# Minibinder design review: the DNA ligase 4 BRCT domain

The target was the BRCT domain of DNA ligase 4 from *Candida glabrata*.

Target sequence: HRSDIFDGMYFYVLSDYFDGVKRKRIKKSEIQKVIVANGGQLVQNVITRNYNLNDLRIISSRNTVECNSLIVRGYDIISPKWVFDCLLSGKIMKLEPSHC

Starting binder, the first template: MSLRELLAFEVPEDVKKVIEELKKLLGDDVLVYILLVGGPSTDEEYKEIAEGQIKRRKEEPEVYEKNMRFLREIAEKEKEEVEEEIEKARRRR

Backbone model:
Amino acid sequence: HRSDIFDGMYFYVLSDYFDGVKRKRIKKSEIQKVIVANGGQLVQNVITRNYNLNDLRIISSRNTVECNSLIVRGYDIISPKWVFDCLLSGKIMKLEPSHC
Amino acid sequence: MSLRELLAFEVPEDVKKVIEELKKLLGDDVLVYILLVGGPSTDEEYKEIAEGQIKRRKEEPEVYEKNMRFLREIAEKEKEEVEEEIEKARRRR
């Protein structure tokens, strides 16, 4: 049985996960691979489309102008940490301050 | 205090077993990576992750192995790239 943790969910990944102090980076492509391997679907453009707010997850470790625009439209911006927490726990974890 | 030292002093015994299992499969670098990127911010998050890993290994071993393989692949690529970036920075000095 393969993992379907993210089945029915859409993800728009905006950035690498970057911690310059510790010189670690997880590439955007690796975050995307984890999402797809666990049943999620990638979204490449949300400018002209409205998604159900509960179906789309915006993944970014950076606060950019695009992130602010998406917040105004009602989307939450979620840290890549949350994606990996879900993978490790085997379920969709409750969003905590550490995920924002 | 290092993250490993914190885990050794503050982690319940059943959670320590999962950490040791993860270290066997992924090595120390991957465990640190998981804890820094997708690791717990609270004792409850740590417990949820540890219990999830124990349950999945027992009940869904194919899913367990798939997820650990992805984590190993990510850690290997990140280790190589971090080492490359450090070397480039040293040469630019």
């Amino acid at each position: 049985h393969r993992s379907d943790i993210f089945d029915g969910m859409y993800f728009y990944v905006l950035s690498d996960y970057f911690d310059g102090v510790k010189r670690k980076r997880i590439k955007k492509s690796e975050i995307q691979k984890v999402i797809v391997a666990n049943g999620g679907q990638l979204v490449q453009n949300v400018i002209t489309r409205n998604y159900n707010l509960n179906d789309l997850r915006i993944i970014s470790s950076r606060n950019t102008v695009e992130c602010n625009s998406l917040i105004v439209r009602g989307y939450d911006i979620i840290s890549p940490k949350w994606v990996f927490d879900c993978l490790l726990s085997g379920k969709i974890m409750k969003l905590e301050p550490s995920h924002c | 205090m290092s993250l490993r030292e914190l885990l050794a002093f503050e982690v319940p015994e059943d959670v320590k077993k999962v950490i040791e299992e993860l270290k066997k499969l992924l090595g120390d670098d991957v465990l640190v990576y998981i804890l820094l990127v997708g690791g717990p911010s609270t004792d409850e998050e740590y417990k949820e992750i540890a219990e999830g890993q124990i349950k999945r290994r027992k009940e869904e071993p194919e899913v367990y192995e798939k997820n650990m393989r992805f984590l190993r692949e990510i850690a290997e690529k990140e280790k190589e790239e971090v080492e490359e970036e450090i070397e480039k920075a040293r040469r630019r000095r």

All structures and effects on binding described here were predicted by computation, not measured in a laboratory.

## 1. G38A

When G38A was applied, contact with the target was predicted to weaken sharply. The binder's G38 lay in a loop, just grazing target K81, and the alanine candidate could not be placed reliably. The loop may have needed a backbone shape that favors glycine, or lacked room for a methyl group. The template stayed unchanged.

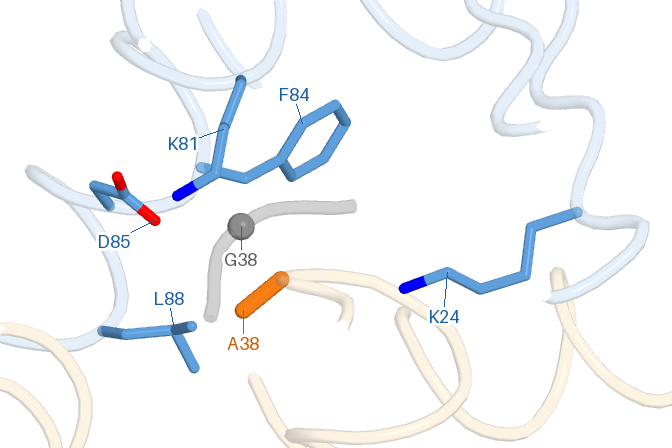
G38A, with the old residue in gray, the new side chain in orange, and target K24, K81, F84, D85 and L88 in blue. Throughout, dashed lines are the polar contacts of just the one model drawn; some don't hold up in repeat predictions, and the text doesn't count them.

## 2. E48Y

With E48Y made, binding was likely to be far poorer. From binder helix 4, E48 had rested against target K91 and formed a salt bridge with it. Tyrosine removed the negative charge and added a bulky ring, either of which might explain why no dependable complex emerged. E48 was retained.

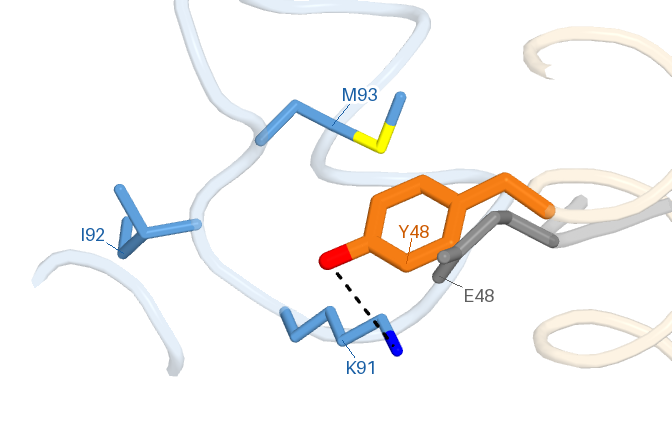
E48Y beside target K91, I92 and M93.

## 3. I34A and P40G

The binder was altered by I34A and P40G, and its predicted grip loosened greatly. I34 in helix 3 had made no consistent target contact, while the loop residue P40 had only brushed target K81. The candidate's position became uncertain and it was dropped. Lost internal packing or a floppier loop could have been responsible, but neither substitution was tried alone.

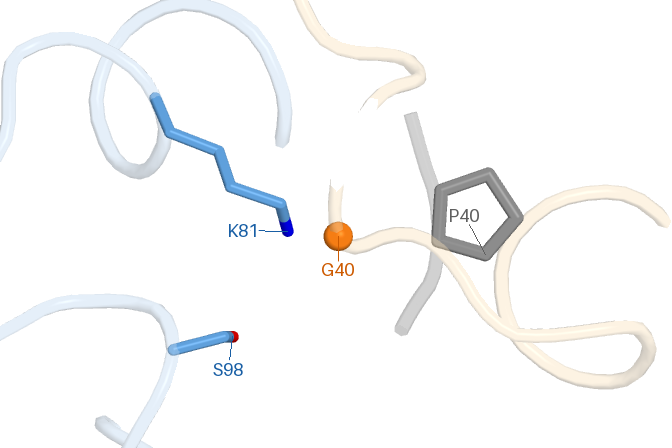
P40G near target K81 and S98, with the candidate laid onto the template's pose.

## 4. M68Y

M68Y: modelled binding deteriorated severely versus the template, which was kept. M68 in binder helix 5 had lightly touched target L88, whereas the tyrosine version had no trustworthy placement. So faint a contact did not explain the loss, although a rigid ring may have fitted badly where methionine could bend.

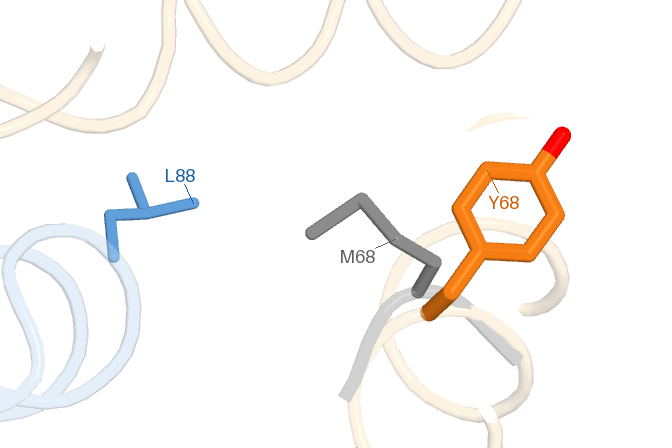
M68Y beside target L88.

## 5. I49R

When I49R was applied, contact with the target was expected to weaken. I49 in binder helix 4 had leaned against target D85 and L88. Arginine could in principle have paired with the aspartate, but no reliable pose supported that. The site appeared to prefer a compact hydrophobic side chain, and isoleucine stayed.

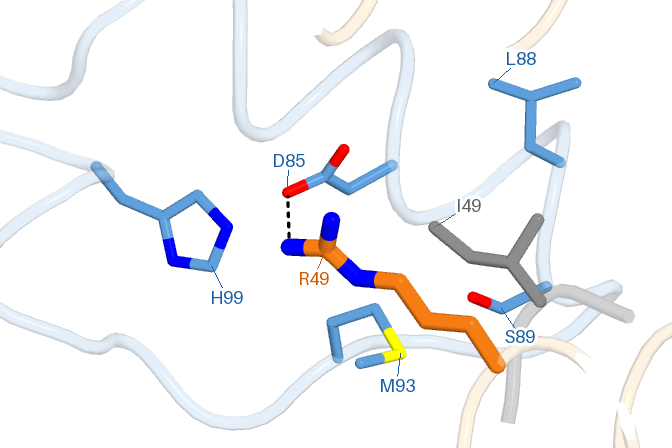
I49R among target D85, L88, S89, M93 and H99.

## 6. Y33M

With Y33M made, binding was likely to be better, and this candidate became the template. Y33 in binder helix 3 had lacked a lasting target contact, and methionine only just reached target L88. Elsewhere, binder I49 gained target S89, binder V37 left target Y17 and F84, and binder G39 lost its backbone hydrogen bond to target K81. These exchanges did not clearly explain the gain; the slimmer side chain perhaps let the binder settle differently.

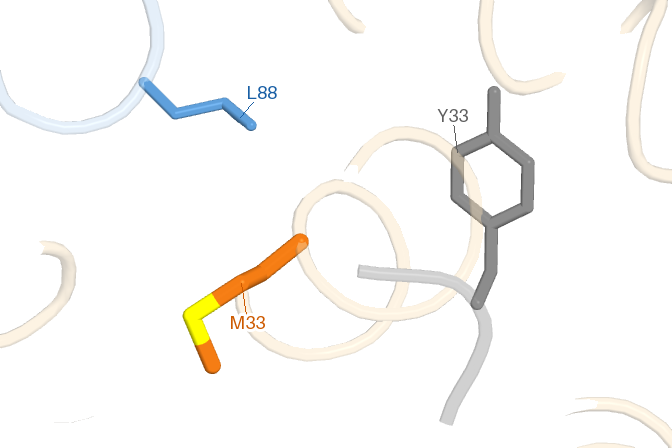
Y33M near target L88, with the previous binder laid onto the new pose.

## 7. E78R

The binder was altered by E78R, which drastically loosened its computed hold. E78 in helix 5 had lain against target I26; with arginine, the binding arrangement was unresolved. Target K22, R23, K24 and R25 formed a basic stretch close by, making charge repulsion a plausible cause. The substitution was discarded.

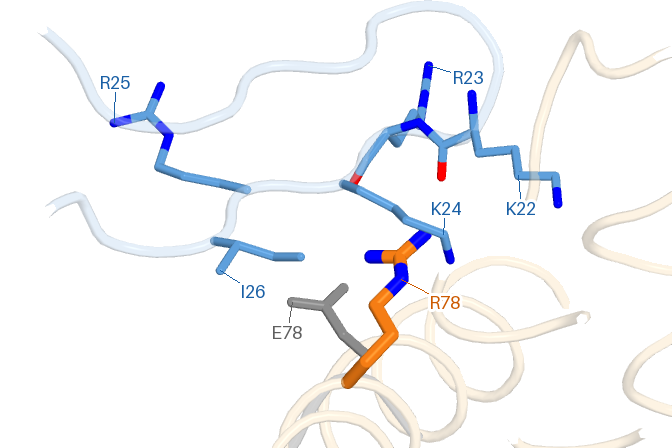
E78R beside target K22 through I26, with the candidate laid onto the template's pose.

## 8. E10D

E10D: predicted binding fell far below that of the template. E10 in binder helix 1 had made only glancing contact with target K22, and the aspartate candidate found no convincing position. The side chain kept its charge and was merely a methylene shorter, so the contacts left the size of the loss unexplained. It was not carried forward.

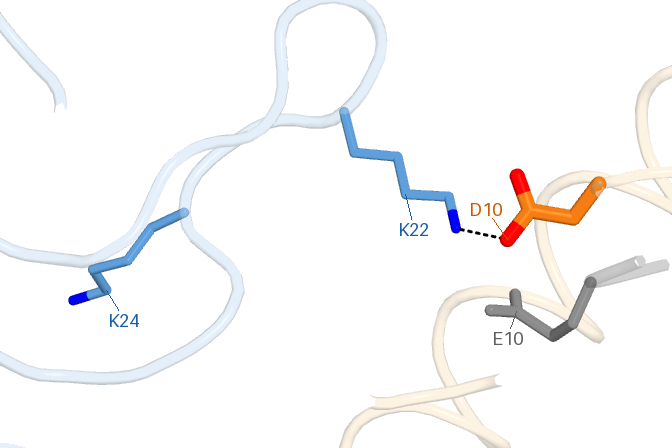
E10D near target K22 and K24.

## 9. Q53M

When Q53M was applied, contact with the target was predicted to strengthen, giving a new template. Q53 in binder helix 4 had sat against target L88 and hydrogen-bonded to its backbone. Methionine gave up the bond but kept the packing, suggesting that nonpolar contact mattered more here.

Binder L36 gained a backbone hydrogen bond to target Y17, and binder V37 met target K81 and F84. Meanwhile, binder I49, I74 and E85 lost their respective contacts with target S89, F84 and R23.

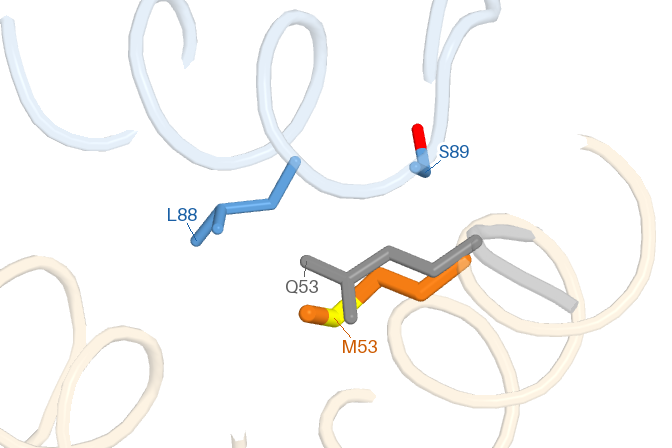
Q53M beside target L88 and S89.

## 10. E10L and E80K

With E10L and E80K made, binding was likely to be comparable, and the template stood. Binder E10, by then salt-bridged to target R23, became a leucine that skimmed target K22. Position 80 in helix 5 had no persistent target contact in either form. Binder G39 gained a backbone hydrogen bond to target D19 and binder F70 reached target A37, but the recently acquired L36 and V37 contacts disappeared. Gains and losses may have cancelled.

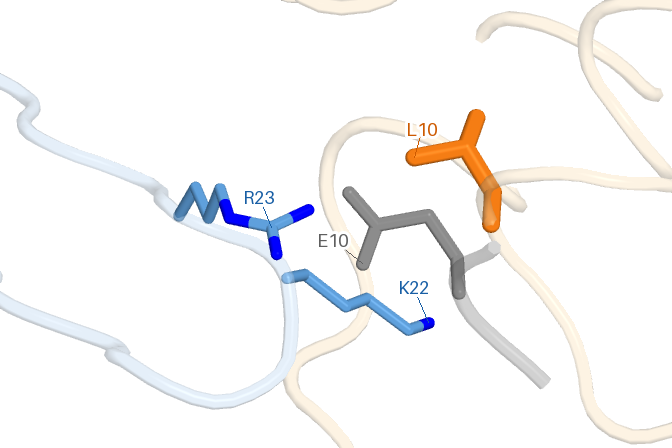
E10L near target K22 and R23.

## 11. I74Y

The binder was altered by I74Y, and its modelled grip became much looser. I74 in helix 5 had nestled against target I26, a natural pairing of aliphatic side chains. The tyrosine candidate could not be positioned with confidence, possibly because its ring crowded the helix away from the target. I74 remained.

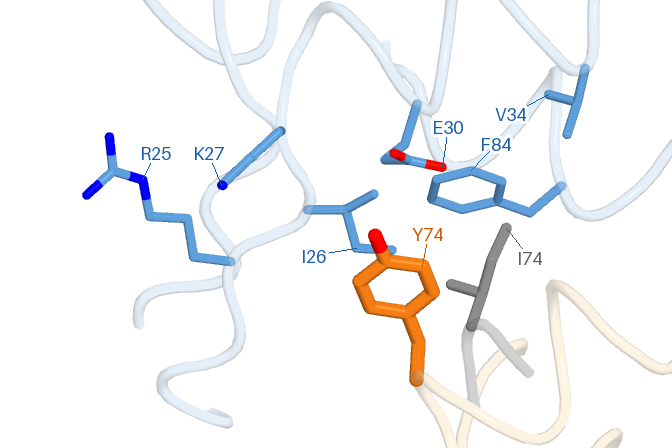
I74Y among target R25, I26, K27, E30, V34 and F84.

## 12. F70L and E78Q

F70L with E78Q: computed binding improved over the template, and both helix 5 substitutions were carried forward. F70 had contacted target V34, whereas leucine reached K33 as well. Q78 kept contact with target I26 but gave up the glutamate's packing against target K24 and its hydrogen bond to the R25 backbone.

The binder's loop also changed partners: G38 and G39 made backbone hydrogen bonds to target K81 and D19, respectively. Binder L36 traded target Y17 for L88, and binder V37 left target K81 and F84. Better seating of the loop may have helped, but neither substitution could be credited separately.

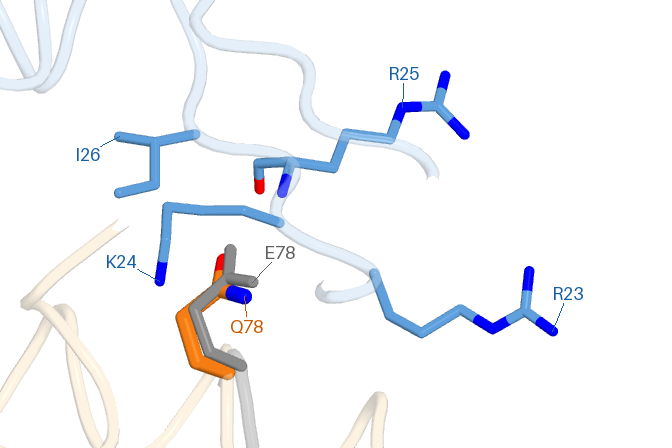
E78Q beside target R23, K24, R25 and I26.

## 13. E10L and Q78A

When E10L and Q78A were applied, contact with the target was expected to strengthen, and both entered the template. L10 lay against target K22, which glutamate had scarcely reached, while position 78 moved from target I26 to K24. Binder P40 gained target V21 and binder E81 hydrogen-bonded to the backbone of target R25, although binder L36 lost target L88.

Leucine suited the hydrocarbon stem of lysine, and alanine may have allowed a closer approach. E10L had brought no net gain in candidate 10, but its companion and template differed there, so the credit remained shared.

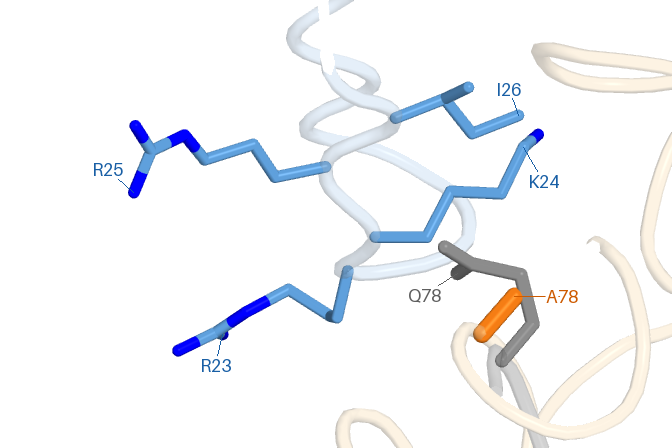
Q78A beside target R23, K24, R25 and I26.

## 14. L10M

With L10M made, binding was likely to be much the same. Methionine rested on target K22 just as leucine had, and binder L36 regained target L88 without evident benefit. Either hydrophobic side chain seemed able to cover the lysine from helix 1. The template kept leucine.

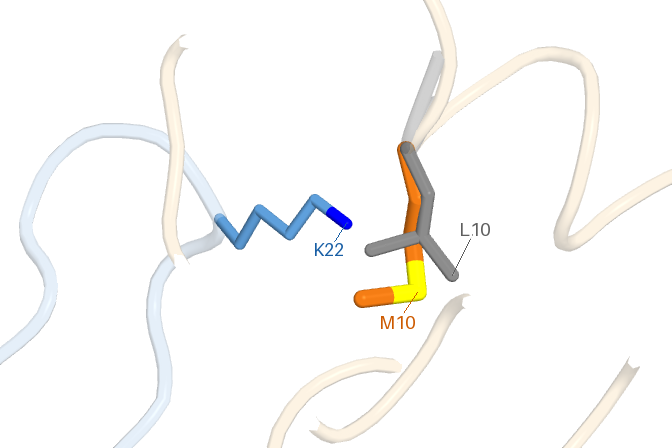
L10M beside target K22.

## 15. L35D and L70F

The binder was altered by L35D and L70F, and its predicted hold slackened greatly. In helix 3, D35 preserved the backbone hydrogen bond to target K24 and added a salt bridge. F70 pressed on target K33 and V34, which leucine had only brushed. Despite further new contacts, binder V37, G38 and G39 lost their backbone hydrogen bonds to target K22, K81 and D19, respectively. Disruption of the loop probably outweighed the gains, though the responsible substitution was not isolated. Neither was kept.

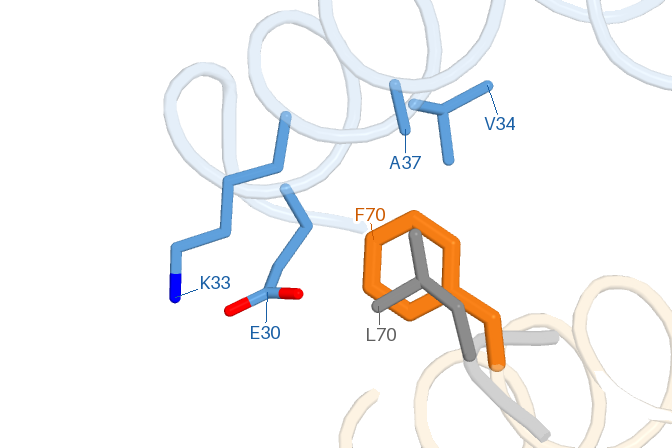
L70F near target E30, K33, V34 and A37.

## 16. K66E and L70Y

K66E with L70Y: modelled binding deteriorated versus the template, so both were dropped. In binder helix 5, K66 had grazed target H1; glutamate also grazed target R2 but formed no salt bridge. Y70 engaged target K33 and A37 more fully than leucine had, while losing the light touch on V34, and binder V63 lost target R2. The larger ring may have shifted the helix, but its effect could not be separated from the charge reversal.

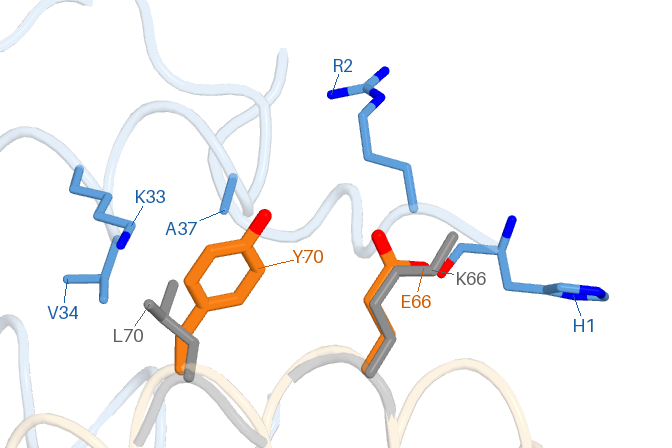
L70Y and K66E with target H1, R2, K33, V34 and A37.

## The preferred design and what the target favored

Candidate 13 was the best overall, with far better predicted binding than the start and a confidently modelled interface. It carried E10L, Y33M, Q53M, F70L and E78A.

Final binder: MSLRELLAFLVPEDVKKVIEELKKLLGDDVLVMILLVGGPSTDEEYKEIAEGMIKRRKEEPEVYEKNMRLLREIAEKAKEEVEEEIEKARRRR

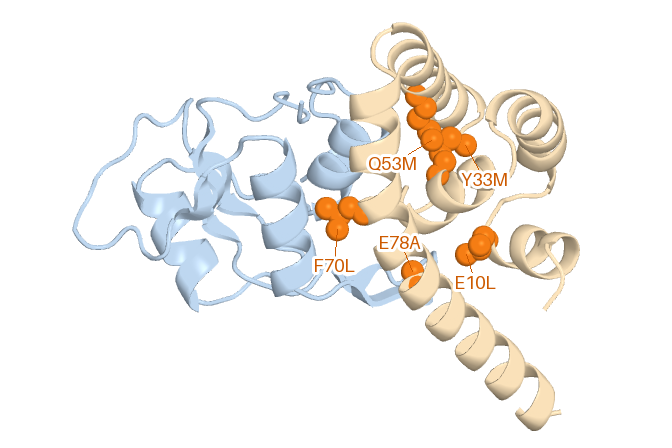
The whole final complex, with the target in pale blue, the binder in pale orange and side chains that differ from the start as orange spheres.

The predictions favored nonpolar cover for target F84, L87 and L88, supplied by binder L36, I49, M53 and L71, with methionine preferred to tyrosine nearby at 33 and 68. Binder I74 provided an aliphatic partner for target I26. Around this packing, binder E45, E48, K77 and E85 formed salt bridges with target K81, K91, E30 and R23, respectively, though only E48 among them was varied.

They also favored backbone hydrogen bonding from binder I34, L35 and V37 through G39 to target D19, K22, K24 and K81, which argued for preserving the loop and especially G38. Beside the target's basic stretch, the strongest predicted binders had leucine or methionine at 10 and alanine at 78. They carried leucine at 70, although that position was never changed alone.

The substitutions to avoid, on these predictions, were tyrosine at binder positions 48, 68 or 74, arginine at 49 or 78, aspartate at 10 and alanine at 38, along with combinations that gained side-chain contacts at the expense of the loop's backbone hydrogen bonds.